Researcher: The target is an antibiotic biosynthesis monooxygenase from an unclassified Herbaspirillum: MSSSSASSTSAVVFRVDKFVVPAASLDAFITRLRYVHAILVDLPGSVQRHILSQIGGDGEFNVVTFLEWADIDAMTAAVTHVQKRFAEDGFDPKKMVADLGIRADQGFYQKA

The starting nanobody, numbered sequentially along its chain, is: EVQLVESGGGLVQAGGSLRLSCVASGIDIKGNLMAWYRQPPGNERDWVATILSHNTFYADSVKGRFTVSRDNAKNTLYLQMNSLEPEDTATYYCWDFFDFIWGQGTLVTVSS

The two are predicted to dock like this:
């Protein structure tokens, strides 16, 4: 079977990040996530955005963010835009995650 | 500890070629969104190329001349730069999306 690389730049892609967020850090983290998602809503190719809180189950991740992009081009452009905005604001997301005691599991997905 | 180390920069005449390398440690670049940026003297960093899995994306100014690739066994990201122009003179950086980490950069000078 051919192992064709995804020539699917027109296929939707998903960014799904899962977090273990200490209770004391929840409000600060969710507030920051809402700010970032407000930036994303106006970007080309942003299809869906969700910030999810765990309401049950035995899984360790109590916060999940779900982003759907029209294609990889849109997602890559959004990453670049957000990175530039963070640099302009002097914001270091890795430092925030460390300071708040958050663990993250980040990933990229496409439909199976 | 995540580190990115760029190398392969230098002085090259217009029309020439260079291959830049970015060796990553502390992370596995397989499946990561990796990018090349460049900073021309006195200017902001500009996006050059992105790779995610087998998908590659390029700024219009380098499309057809530059190729991003990676060697997962060596945990190394590459940028093959052909048909270099004086406008390509810049410090080139690789970038790791997951950890928001930049390398220290490698200088490329293209003389006429």
């Amino acid at each position: 079977m051919s192992s064709s690389s995804a020539s699917s730049t027109s296929a939707v892609v998903f960014r799904v990040d899962k977090f273990v967020v200490p209770a004391a850090s929840l409000d600060a983290f969710i507030t920051r996530l809402r700010y970032v998602h407000a930036i994303l809503v106006d970007l080309p190719g942003s299809v869906q955005r969700h910030i999810l809180s765990q309401i049950g189950g035995d899984g360790e991740f109590n916060v999940v963010t779900f982003l759907e992009w029209a294609d990889i081009d849109a997602m890559t452009a959004a990453v670049t835009h957000v990175q530039k905005r963070f640099a302009e604001d002097g914001f270091d997301p890795k430092k925030m995650v460390a300071d708040l005691g958050i663990r993250a599991d980040q990933g990229f997905y496409q439909k199976a | 500890e995540v580190q990115l180390v760029e190398s392969g920069g230098g002085l090259v005449q217009a029309g020439g070629s260079l291959r830049l390398s970015c060796v990553a440690s502390g992370i596995d670049i397989k499946g990561n969104l990796m990018a090349w940026y460049r900073q021309p003297p006195g200017n902001e960093r500009d996006w050059v190329a992105t790779i995610l899995s087998h998908n590659t994306f390029y700024a219009d100014s380098v499309k057809g001349r530059f190729t991003v690739s990676r060697d997962n066994a060596k945990n190394t990201l590459y940028l093959q730069m052909n048909s270099l122009e004086p406008e390509d003179t810049a410090t080139y950086y690789c970038w790791d999306f997951f950890d928001f980490i930049w390398g220290q950069g490698t200088l490329v000078t293209v003389s006429s």

Modeller: Nothing here is measured; all structures and effects on binding are a model's predictions.

Researcher: What do H54L in the binder's CDR2 and F98V in its CDR3 do?

Modeller: Predicted affinity is lower, so the starting design remains the incumbent. H54 has no stable contact, while F98 rests against target Q106 and F108. Valine may be too short to cover these strand residues, but the variant has no reliable pose and neither change is isolated.

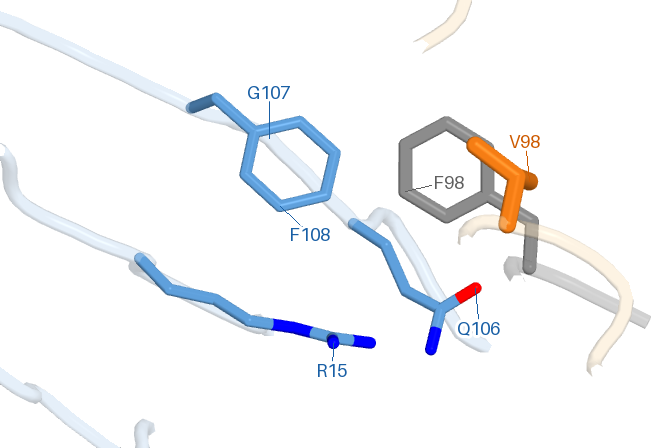
F98V beside target R15, Q106, G107 and F108, with the old side chain gray, the new one orange and the target blue. These views use one predicted model apiece and draw its polar contacts as dashes; some don't hold up in repeat predictions, and the text doesn't count them.

Researcher: And F57Y in CDR2 with F98I?

Modeller: The pair is predicted to be about neutral and is not kept. F57 lies against target T9, I72 and D73. Tyrosine preserves its ring and isoleucine keeps position 98 hydrophobic, which may explain the tolerance, though their placement is uncertain.

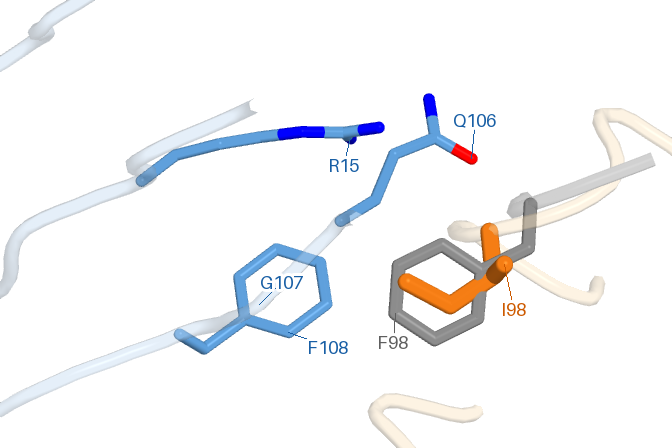
F98I near target R15, Q106, G107 and F108.

Researcher: What about G31F in CDR1?

Modeller: Predicted affinity is essentially unchanged, and glycine stays. G31 makes no consistent contact, and the variant's pose is too uncertain to show a partner for the added ring.

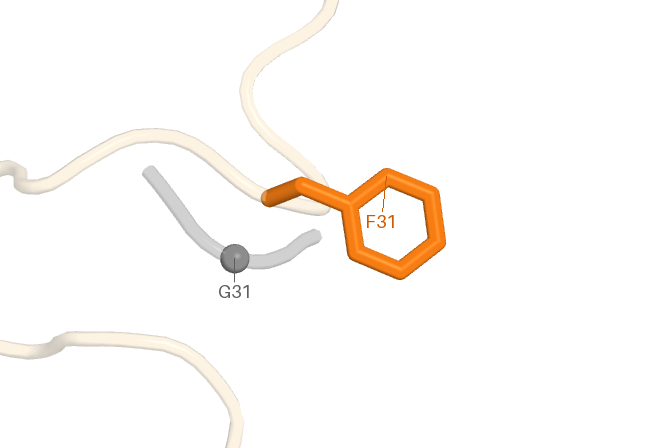
G31F, with no target residue close enough to draw.

Researcher: How does F97V in CDR3 fare?

Modeller: It is expected to be a weaker binder and is dropped. F97 spans target V79 on a helix and R15 and F108 on the strands. The new pose is unclear, but valine probably cannot bridge that distance.

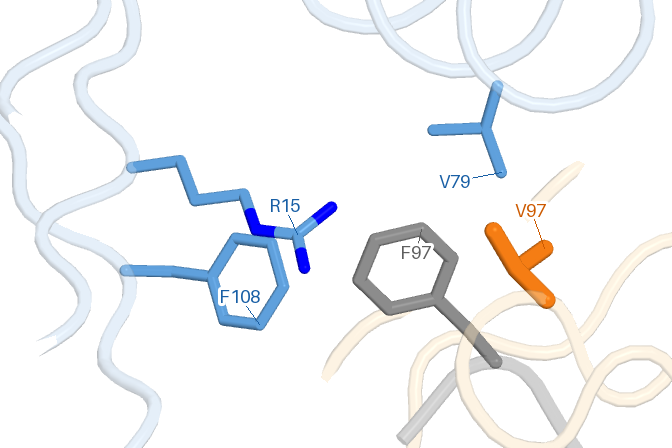
F97V among target R15, V79 and F108.

Researcher: What happens with L33P in CDR1?

Modeller: The predicted effect is positive, making this the incumbent. Proline touches target F108 as leucine does, but the pose shifts. Binder Y37 moves its hydrogen bond from target T80 to the T76 backbone and meets V79, while binder W47 reaches target D73. Binder F97 and F100 lose target R15 and F86, respectively. Proline may restrain the loop helpfully, though these mixed contacts do not settle it.

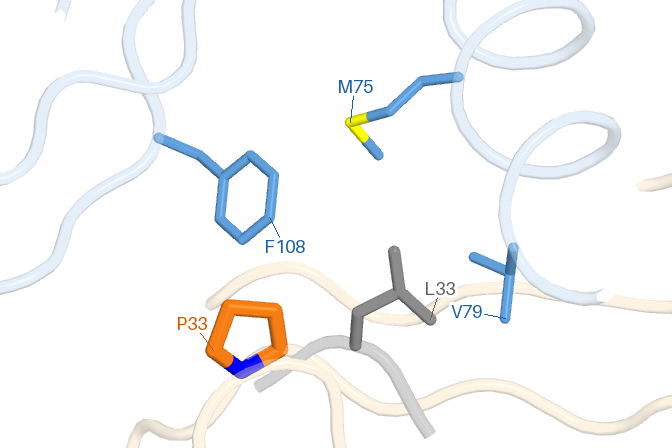
L33P with target M75, V79 and F108.

Researcher: Suppose L52V and T56I in CDR2 come with F97G and D99N in CDR3?

Modeller: That variant is far less likely to bind, by the model, and is discarded. In the incumbent, L52 meets target F108, T56 grazes target S5 and A6, F97 covers target M75, V79 and F108, and D99 forms a salt bridge with target K94. Losing both bulk and charge is plausibly costly, but no dependable pose emerges and the four changes cannot be separated.

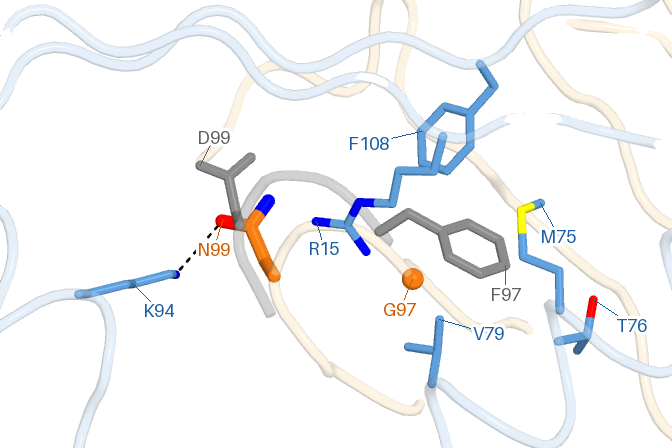
F97G and D99N with target M75, V79, K94 and F108.

Researcher: And F98Y alone?

Modeller: It is predicted to be strongly deleterious, so phenylalanine stays. F98 lies along target Q106, G107 and F108. The variant cannot be placed reliably, but it adds only a hydroxyl, suggesting that this spot lacks room or a partner for a polar tip.

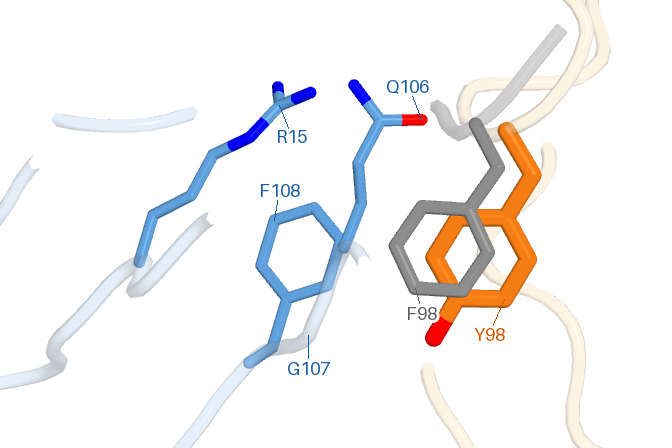
F98Y beside target R15, Q106, G107 and F108.

Researcher: What comes of Y58E in CDR2 with F97L?

Modeller: The predicted effect is negative, and the incumbent stands. Neither residue at 58 holds a contact. Leucine at 97 retains target V79 but loses M75 and F108. The pose shifts and trades other contacts, yet the shorter reach is a plausible cause, consistent with F97V.

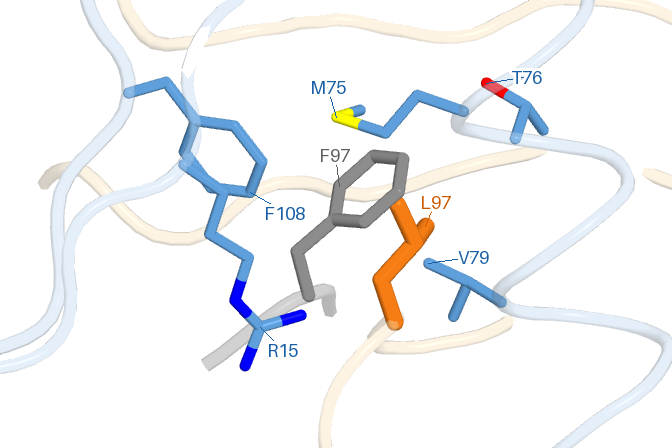
F97L near target M75, V79 and F108.

Researcher: How about D99E and F100W, both in CDR3?

Modeller: Predicted affinity is higher, and both carry forward. Glutamate preserves the salt bridge to target K94. Where F100 meets only target P93, tryptophan also covers V82, Q83 and F86, so its larger ring seems to suit this helical surface. Binder F98 adds a backbone hydrogen bond to target Q106, and binder W102 reaches target Q83. This variant alone cannot divide the credit.

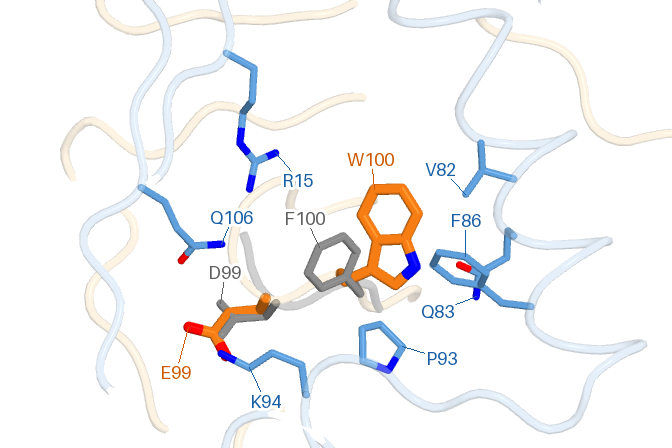
F100W and D99E with target V82, Q83, F86, P93 and K94.

Researcher: What about F57Q with F98R?

Modeller: This is expected to be a much weaker binder, and neither change is kept. It removes one ring from target S8 and I72 and another from target R15, Q106, G107 and F108. Arginine could also be repelled by target R15, though without a trustworthy pose that remains an inference.

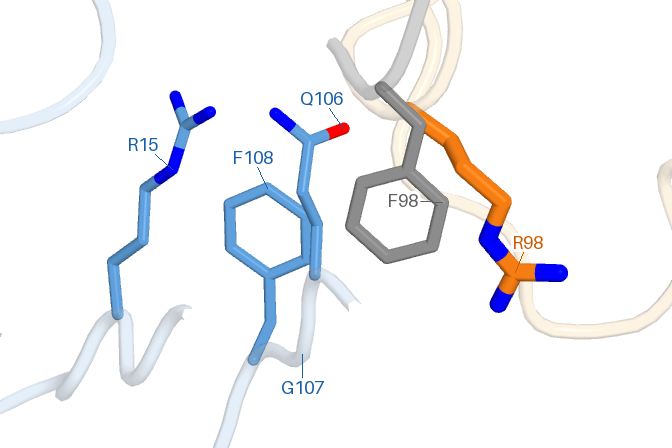
F98R near target R15, Q106, G107 and F108.

Researcher: And F57W with F98I?

Modeller: The pair is predicted to be beneficial and joins the incumbent. W57 keeps target I72 and hydrogen bonds to the T9 backbone. I98 holds target Q106 and F108 but gives up R15, G107 and the backbone hydrogen bond. Binder Y37 now bonds to target T80 and Q83 instead of T76. Since F98I also appears in a neutral pair, the gain may depend on tryptophan or the changed background.

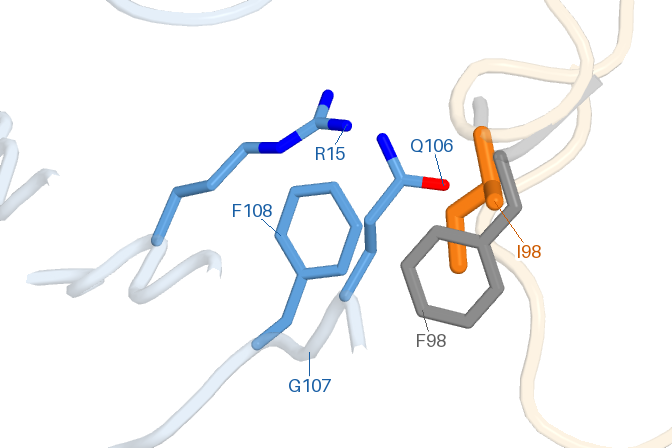
F98I alongside target R15, Q106, G107 and F108.

Researcher: What follows from N32H in CDR1 plus S53G, N55D and Y58N in CDR2?

Modeller: The variant is more likely to bind, by the model, and all four are retained. None of the old residues has a lasting contact, and of the new ones only N58 brushes the target, at S3. The contacts do not explain the gain.

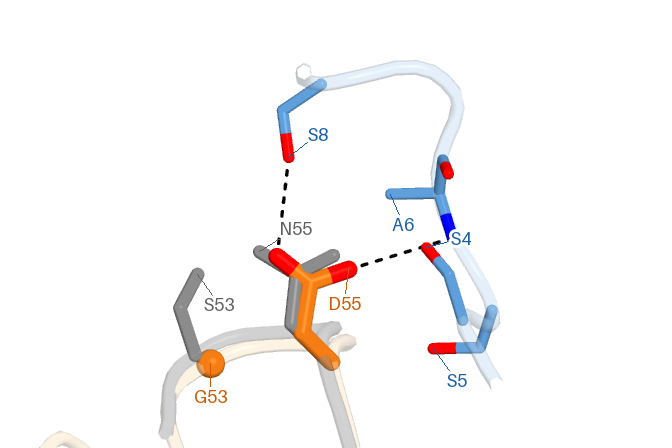
N55D and S53G with target S4, S5, A6 and S8.

Researcher: How do H54G, W57F, F97I and E99M fare together?

Modeller: Predicted affinity is far lower, leaving the incumbent in place. H54 has no regular partner, and W57 touches target I72. F97 sits against target M75, T76 and V79, its backbone bonded to R15. Isoleucine may fill that space poorly, and methionine cannot keep the salt bridge to target K94. The pose is unresolved, as is each change's share.

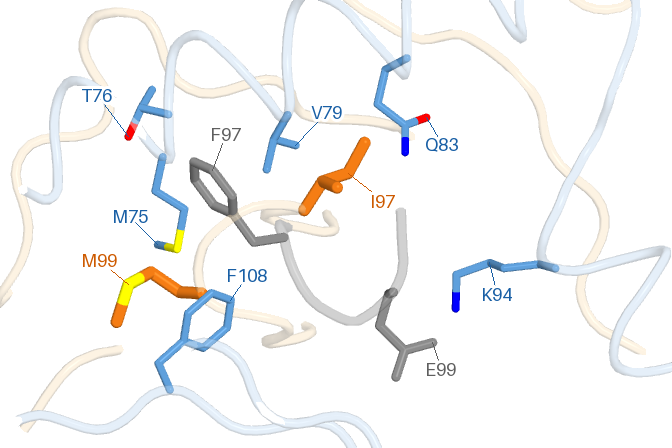
F97I and E99M with target M75, T76, V79 and K94.

Researcher: What about T50N in CDR2 with I98F?

Modeller: The predicted effect is strongly negative, so both are dropped. T50 only skims target I72 and T76, whereas asparagine presses against the first and hydrogen bonds to the second. F98 regains target G107 and its backbone bond to Q106. However, the pose shifts, and binder Y37 exchanges its bonds to target T80 and Q83 for one to the T76 backbone. That may matter, but a similar exchange accompanies L33P, so the contacts give no clear explanation.

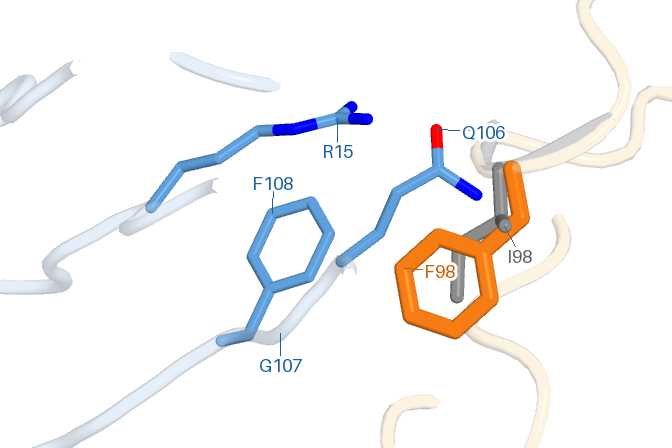
I98F beside target R15, Q106, G107 and F108.

Researcher: And W57H with I101Q in CDR3?

Modeller: This is expected to be a stronger binder and becomes the incumbent. Histidine keeps target I72 and adds contact and a hydrogen bond with D73. I101 has no steady partner, whereas glutamine hydrogen bonds to target K94. Each pairs a polar side chain with a charged target residue, and either could contribute.

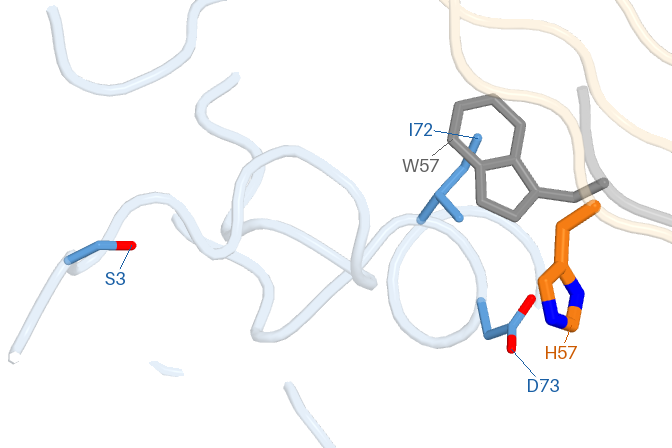
W57H with target S3, I72 and D73.

Researcher: What does W100A do?

Modeller: It makes the design much less likely to bind, by the model, so tryptophan stays. W100 covers target V79, V82, Q83, F86 and P93, while alanine merely grazes K94. Binder F97 picks up target F108, apparently too little to compensate. This single change points to W100 as an anchor.

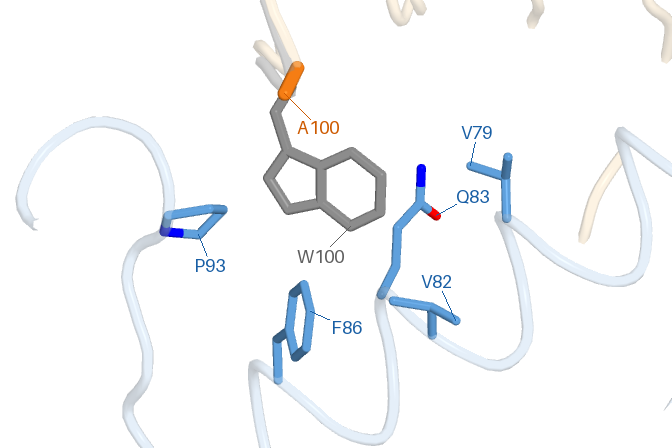
W100A among target V79, V82, Q83, F86 and P93.

Researcher: And P33L with W100F?

Modeller: Together they are predicted to be strongly deleterious and are not adopted. Leucine still meets target F108, and phenylalanine keeps tryptophan's partners except target V79. Binder T50 also loses target I72 and its hydrogen bond to T76, and binder L52 loses target V13. The cost may therefore extend into CDR2, although neither change is isolated.

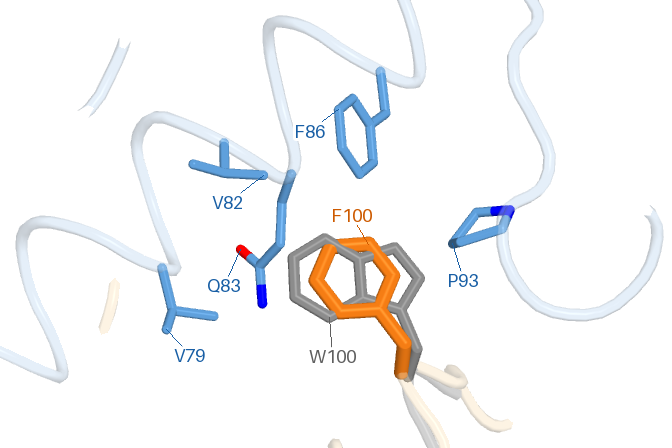
W100F among target V79, V82, Q83, F86 and P93.

Researcher: Which design is best overall?

Modeller: The incumbent that gains W57H and I101Q, whose predicted affinity is far higher than the starting design's and whose interface is confidently modelled: EVQLVESGGGLVQAGGSLRLSCVASGIDIKGHPMAWYRQPPGNERDWVATILGHDTHNADSVKGRFTVSRDNAKNTLYLQMNSLEPEDTATYYCWDFIEWQWGQGTLVTVSS

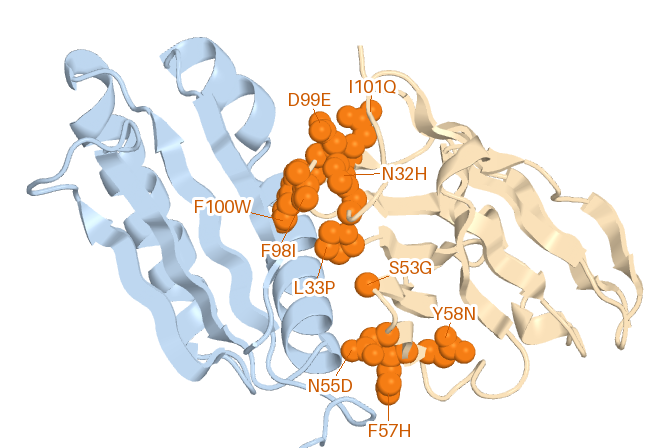
The final complex, with the target pale blue, the binder pale orange and side chains that differ from the start as orange spheres.

Researcher: What does this target want from a binder?

Modeller: The predictions favor a hydrophobic CDR3 with polar partners around it. Binder position 100 suits tryptophan, spread over the target's helical surface near V82 and F86, and 97 suits phenylalanine against target M75, T76 and V79. Position 98 favors a nonpolar side chain such as isoleucine, which joins binder P33 and L52 around target F108.

Nearby, binder E99 and Q101 offer target K94 a negative charge and a hydrogen bond, and binder H57 pairs with target D73. Unchanged binder residues complete the modelled interface: Y37 bonds to target T80 and Q83, E44 pairs with target K84, W47 and T50 meet target T76, and W95 and W102 lie against target Q83.

The predictions disfavor smaller side chains at 97 or 100 and tyrosine at 98. Less certainly, because they appear only alongside other changes, they also disfavor arginine or valine at 98, asparagine at 50 and losing the acid at 99.